User: The target is a DUF2796 domain-containing protein from Betaproteobacteria.

Target sequence: MNRMYAVIAVIATSLACGKSLAQHAHVHGNAELQIAVQGQALTVQLASPLENLIGFEHAPRTDKQKAAAQALGERLARPDALFVPSRDARCTPHASVVNAPVLGMNGVIEGRAEKQPSAQAGKTAHRGHSHGPKKGELGGEGHAELLAQFAFKCEQPAALKGVEVRLFDAFRGLRRIDAQVAGPAGQKAVRLSSSQRMVSW

Starting binder: MASKKEVKEIFEKLSKTNLAHPKLFQLAVVLFEDDPKKFEELLKNTEKSIDDPKKFEEYFEKLFPDFKALLKLFKKTSERYERRNR

Predicted starting complex, target first:
């Protein structure tokens, strides 16, 4: 209990980075990871401003933006390209879960190039008087976040000593990642950069 | 996974109500998928509680010794995400 509280306190201080009264506490170039290890399961959650991953924070409008959204989905569907757990642990990826409403992503993404069935982003938000309160969208300020959950099942969990994070190679807009680990040796916080990509426990 | 479609539907429903809950469910899927009896019970009990966050948390507390710590960890990010995407 107390170790989890201390980790949460570290996260709270990283959120104090504001700019002006009219701006969000949103820090561009920064993302968060939560890593949990339980038995054979390794789970990783990524929370990031959408801009860090795709270069914009609104519904795709141009063909180029639509292609970028599709490519993002394909990258997120391959967690073994984004995270490399200890090789000796023999971890295999499970399906990713992605929430990015402005891109029409709201569920499980498989590792195939299938069309996304959801196409709700942006269109219904501007229907005048039938427009009720819209959860999860802060209007036309162009600030949106992505939440992605990845999972691995590891055949040899005793050999799972850490994970290499390859997000900086996949997403050039990322400069810093604040990672938290709930692992076998307890809680820890690790700051990652392009030169420090390892999370160990 | 024998019930891949059912798992996908549960993730989608949980994501609409509380984003910490899909993370707990994902962990349980990975841990129990190779035990058909436990996996069937997981899906059934999760579906019974899918619209009631308190029932969901009561069920998952029985599954994980560190449930409260995991829930607290996952809720921090979920609360930030919900604030930004409300």
């Amino acid at each position: 209990m107390n170790r989890m509280y201390a980790v949460i306190a570290v996260i709270a201080t990283s959120l104090a980075c504001g700019k002006s009264l009219a701006q969000h506490a949103h820090v561009h170039g920064n993302a968060e990871l939560q890593i949990a290890v339980q038995g054979q399961a390794l789970t990783v959650q990524l929370a990031s401003p959408l801009e860090n991953l795709i270069g914009f924070e609104h519904a795709p409008r141009t063909d180029k933006q639509k292609a970028a959204a599709q490519a993002l989905g394909e990258r997120l569907a391959r967690p073994d390209a984004l995270f490399v757990p200890s090789r000796d642990a023999r971890c295999t990826p499970h399906a990713s879960v992605v929430n990015a409403p402005v891109l029409g992503m709201n569920g499980v993404i498989e590792g195939r190039a299938e069309k996304q069935p959801s196409a709700q982003a942006g269109k219904t938000a501007h229907r005048g008087h039938s427009h009720g309160p819209k959860k999860g969208e802060l209007g036309g300020e162009g600030h949106a976040e992505l939440l992605a959950q990845f999972a691995f099942k590891c055949e040899q969990p005793a050999a799972l000593k850490g994970v290499e994070v390859r997000l900086f190679d996949a997403f050039r807009g990322l400069r810093r990642i604040d990672a938290q680990v709930a692992g076998p040796a307890g809680q820890k916080a690790v700051r990652l950069s392009s030169s420090q990509r390892m999370v160990s426990w | 996974m024998a019930s891949k479609k059912e798992v996908k539907e549960i993730f989608e429903k949980l994501s609409k109500t509380n984003l910490a809950h899909p993370k707990l469910f994902q962990l349980a899927v990975v841990l129990f998928e190779d035990d058909p009896k436990k996996f069937e019970e997981l899906l059934k009990n999760t579906e019974k509680s899918i619209d009631d966050p308190k029932k969901f948390e009561e069920y998952f507390e029985k599954l994980f010794p560190d449930f409260k710590a995991l829930l607290k960890l996952f809720k921090k990010t979920s609360e930030r995400y919900e604030r930004r995407n409300r």

Advisor: All structures here are computed models, and the binding outcomes are predicted from them, not measured.

User: What does P22->V + K76->M do to the binder in the first trial?

Advisor: The predicted effect is strongly positive, and both changes enter the parent sequence. In helix 2, proline only grazes target Q149, whereas valine packs against it and target V97. In helix 5, lysine has no steady partner, while methionine brushes target Q34 and Q180. The pose shifts, and binder Q26 gains a hydrogen bond to the backbone of target Q149. Removing proline may steady the helix, but neither change can be credited alone.

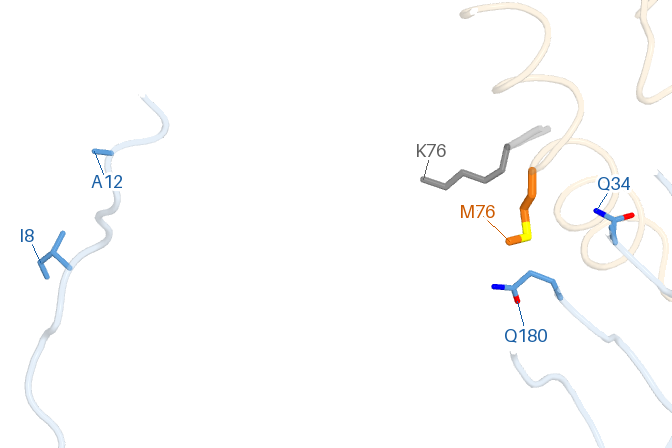
K76->M near target Q34 and Q180, with the old side chain gray, the new one orange and target residues blue. In every panel, a dashed line is a polar contact in that particular model; the description keeps to bonds found in a majority of the models.

User: What about V30->Y?

Advisor: It has a large negative predicted effect, so valine stays. V30, in helix 2, nestles against target A41, H94 and K153. The tyrosine variant cannot be placed reliably, so crowding by the larger ring is only a guess.

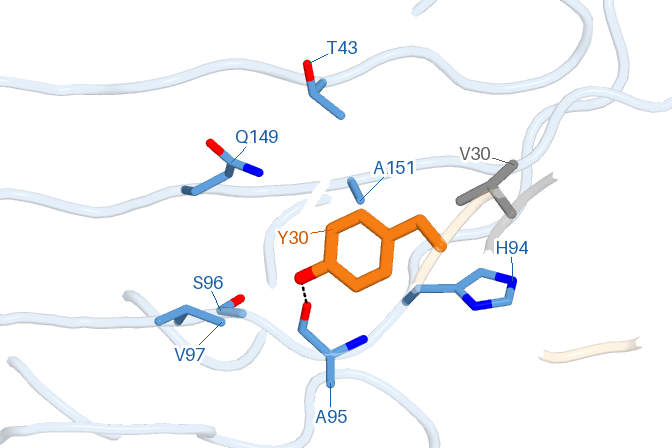
V30->Y with target T43, H94, A95 and A151.

User: How does Q26->K fare?

Advisor: The predicted effect is strongly negative. From helix 2, glutamine hydrogen-bonds to the target backbone at A95 and Q149, and lysine keeps only the A95 bond. Binder V22 also loses its packing against target V97. An amide can both donate and accept hydrogen bonds, which may suit this site better than an amine that only donates.

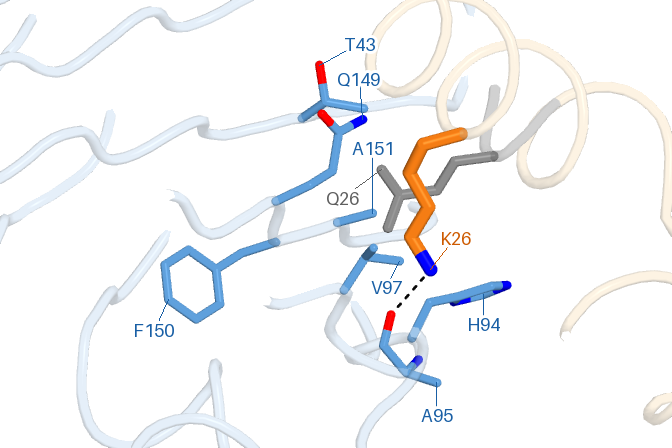
Q26->K beside target A95, Q149 and A151.

User: And Y81->F?

Advisor: Here the predicted effect is positive, and F81 joins the parent sequence. This helix 5 ring gives up its hydrogen bond to the backbone of target N99, but still lies against target E145, L146 and L147 and adds packing with N99 and P101. The patch seems to reward a nonpolar ring more than a hydroxyl.

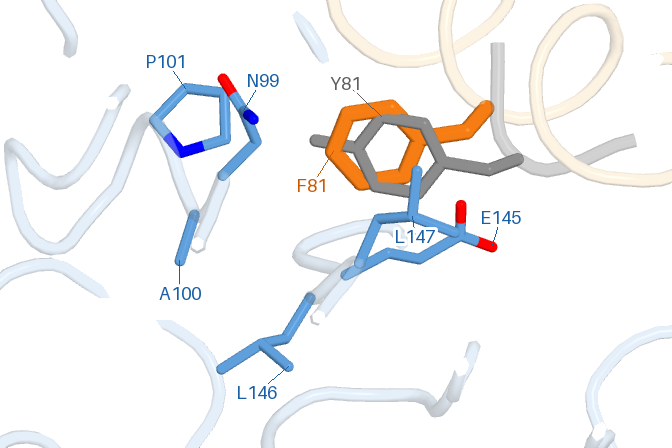
Y81->F among target N99, P101, E145, L146 and L147.

User: What happens with Q26->H + N85->R?

Advisor: Together they have a large negative predicted effect and are not kept. Histidine holds the backbone bond to target A95 and bonds to Q149, but no longer to its backbone. In helix 5, arginine trades asparagine's hydrogen bond to target E145 for packing against P101. Either loss could matter, and this trial cannot separate them.

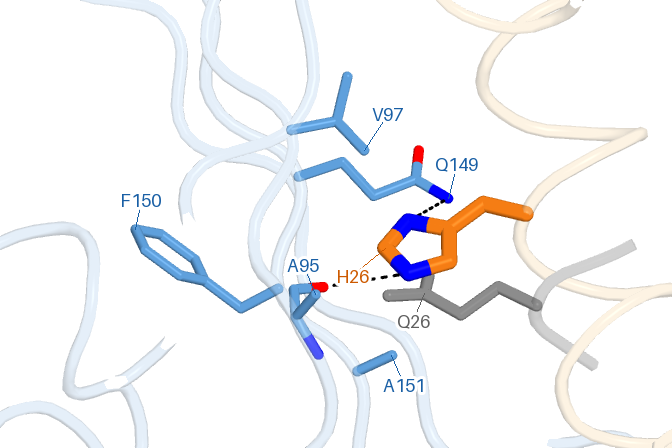
Q26->H near target A95, Q149 and A151.

User: What does R84->H do?

Advisor: Its predicted effect is negative. Arginine in helix 5 forms a salt bridge with target E145. Histidine packs against target H26, H143 and E145 and bonds to the H143 backbone, but being mostly neutral, it apparently cannot make up for the charge pair.

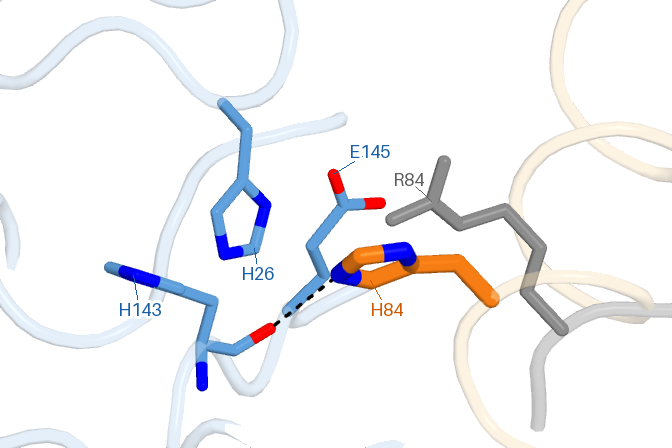
R84->H with target H26, H143 and E145.

User: And R80->Y?

Advisor: The predicted effect is negative here too. Helix 5 loses a salt bridge to target E32, while tyrosine rests against target A22, A25 and H26 and bonds to the A25 backbone. The binder shifts, and its L31 and F74 lose packing, so the cost may extend beyond the missing charge.

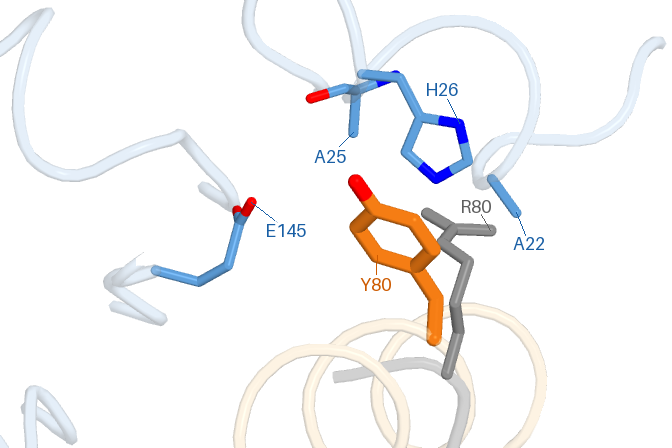
R80->Y near target A22, A25 and H26, with the old binder overlaid on the new pose.

User: How does K23->M turn out?

Advisor: The predicted effect is about neutral, and the parent sequence keeps lysine. K23, in helix 2, hydrogen-bonds to the target backbone at V44 and F150. Methionine drops those bonds, retains packing with target Q45 and Q149, and adds T43. Either the bonds contribute little or the extra packing offsets them.

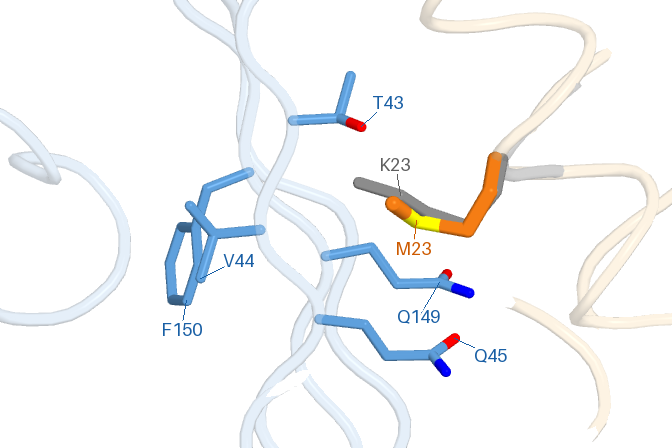
K23->M among target T43, V44, Q45, Q149 and F150.

User: What does V30->Y do now that the parent sequence carries F81?

Advisor: Once more the predicted effect is strongly negative. Valine sits against target A41, H94 and K153, with a backbone hydrogen bond to K153, while tyrosine again yields no trustworthy placement. That fits a site with little room, though there are no new contacts to confirm it.

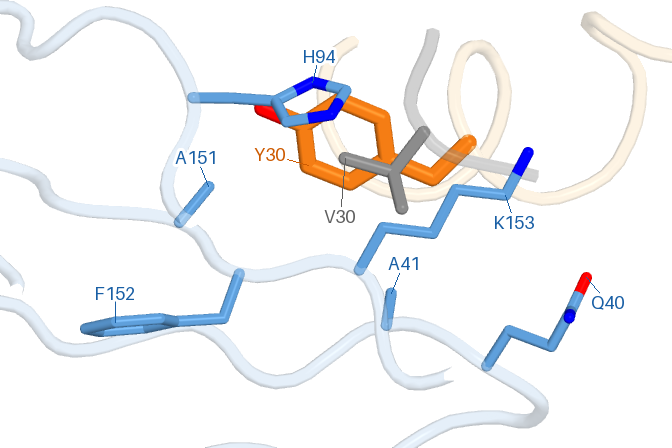
V30->Y beside target Q40, A41, H94 and K153.

User: What about E33->V?

Advisor: This change has a negative predicted effect. The binder's loop glutamate hydrogen-bonds to target H94 and forms a salt bridge with K153. Valine, short and uncharged, hardly reaches either, which probably explains the decline.

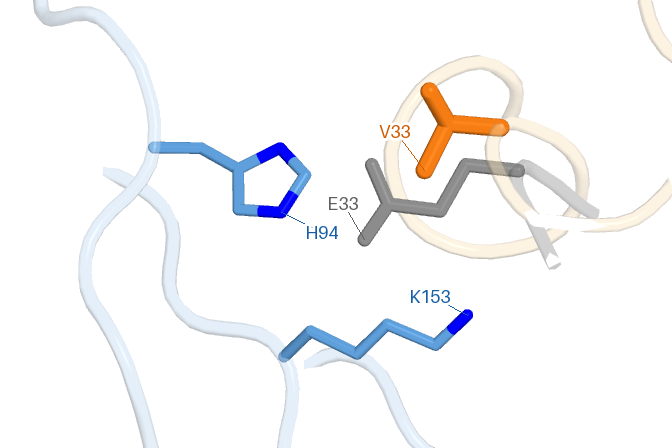
E33->V with target H94 and K153.

User: And E12->W + V22->M?

Advisor: For the pair, the predicted effect is strongly negative. In helix 1, glutamate skims target N106, G107 and V108, and tryptophan skims only N106. Methionine keeps valine's contact with target V97 but loses Q149, and binder L19 loses its backbone hydrogen bond to that same residue. Added bulk may disturb the fit, though either change could be responsible.

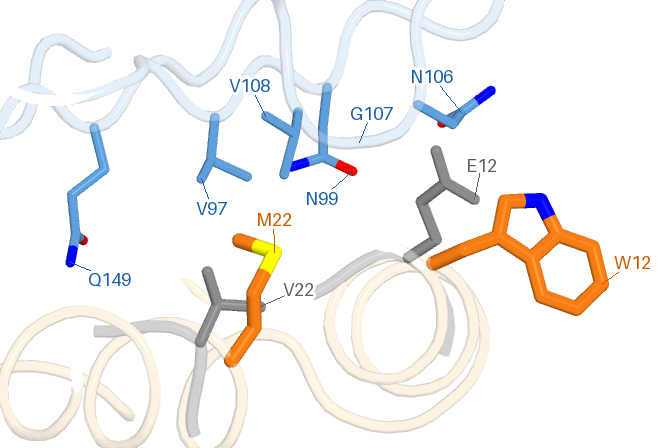
E12->W + V22->M near target V97, N106, V108 and Q149.

User: How does D34->E fare?

Advisor: It has a large negative predicted effect. This loop position keeps its salt bridge to target K153, but the pose moves. Binder V30 loses its backbone bond to K153, and binder L27 comes away from target Q38. The longer side chain may preserve the charge pair only by displacing its neighbors.

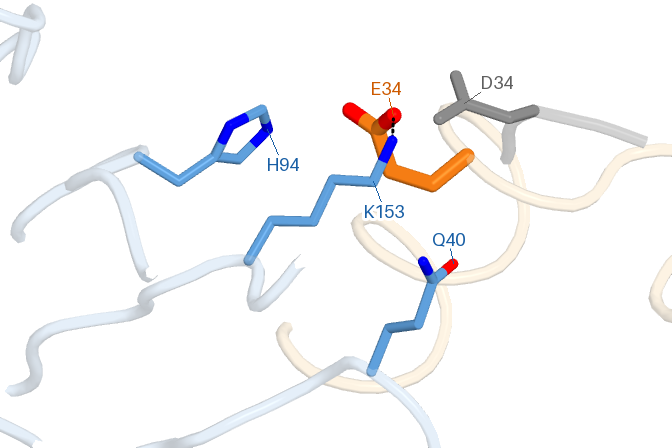
D34->E near target Q40, H94 and K153, with the old binder superimposed on the new pose.

User: What does F11->L do?

Advisor: The predicted effect is positive, so L11 enters the parent sequence. Leucine in helix 1 covers target V97 and V108, as phenylalanine does. Binder E12 now packs against target G107 and V108 and bonds to the V108 backbone, although binder V30 and L31 lose some contact. The smaller side chain plausibly lets helix 1 settle closer.

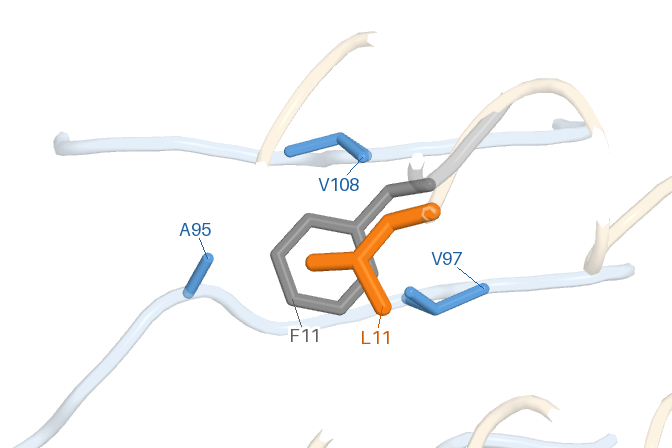
F11->L with target A95, V97 and V108.

User: And S78->A?

Advisor: It is essentially neutral in the predictions, and serine stays. S78, in helix 5, only brushes target Q45 and L147, and alanine makes no lasting contact, so there seems to be little to lose.

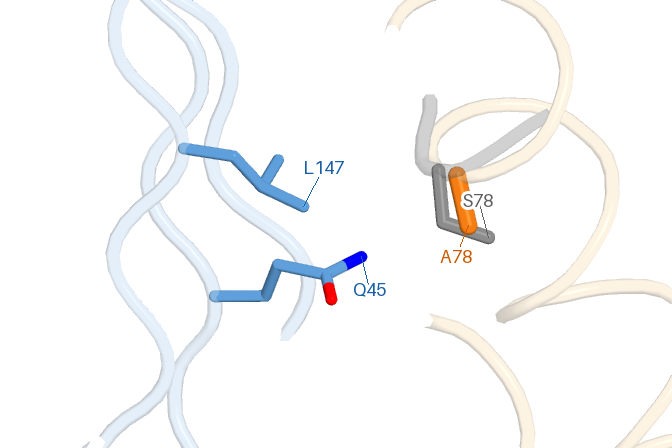
S78->A near target Q45 and L147.

User: What happens with K23->G + R80->K?

Advisor: The predicted effect is roughly neutral, leaving the parent sequence as it is. Glycine gives up the bonds to the backbone of target V44 and F150 and most of the packing, while K80 preserves the salt bridge to target E32. Binder L11, L27 and F64 gain contacts that may compensate. Alongside the earlier trials, this suggests that position 23 is tolerant and that charge matters at 80.

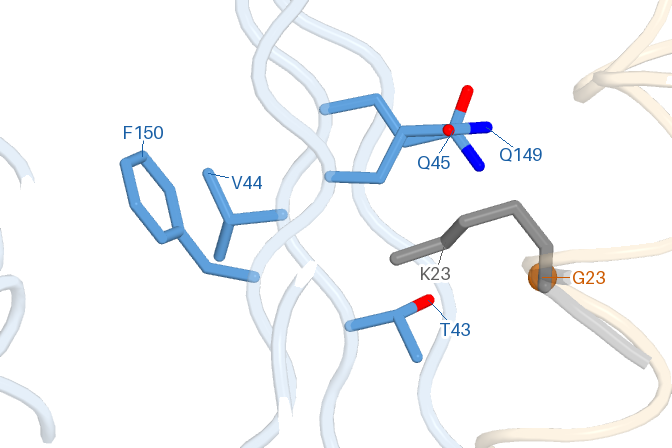
K23->G among target T43, V44, Q45, Q149 and F150.

User: Which design is best overall, and what does this target want from a binder?

Advisor: The best carries F11->L + P22->V + K76->M + Y81->F, with a confidently modeled interface and a large positive predicted effect relative to the start.

Final binder: MASKKEVKEILEKLSKTNLAHVKLFQLAVVLFEDDPKKFEELLKNTEKSIDDPKKFEEYFEKLFPDFKALLKLFKMTSERFERRNR

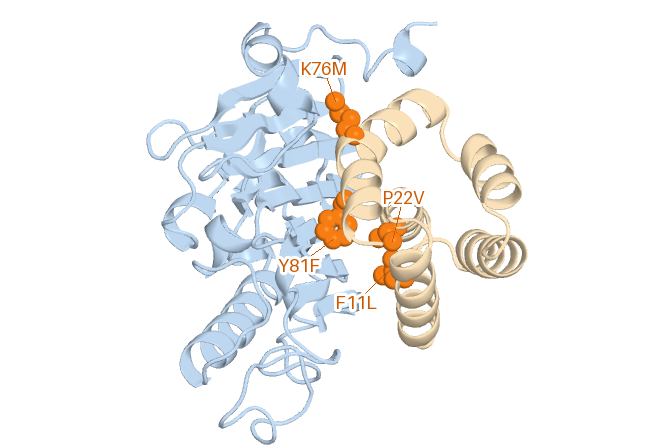
The whole final complex, with the target pale blue, the binder pale orange and side chains that differ from the start as orange spheres.

The predictions favor moderately sized nonpolar side chains against the target's strands: leucine at binder position 11 on target V97 and V108, valine at 30 by target A41 and H94, and phenylalanine at 81 on target L146 and L147. Binder V22 and M76 are favored as a pair, with their separate contributions unknown.

Around that packing, they favor polar groups of matching charge and reach. Binder Q26 bonds to the target backbone at A95 and Q149, binder E33 and the short D34 pair with target K153, and positive charges at binder 80 and 84 meet target E32 and E145. Binder positions 23 and 78 tolerate the replacements tried.

The predictions disfavor tyrosine at binder 30, lysine at 26, a longer acid at 34, and replacements that break the salt bridges at 33, 80 or 84, as well as the pairs Q26->H + N85->R and E12->W + V22->M.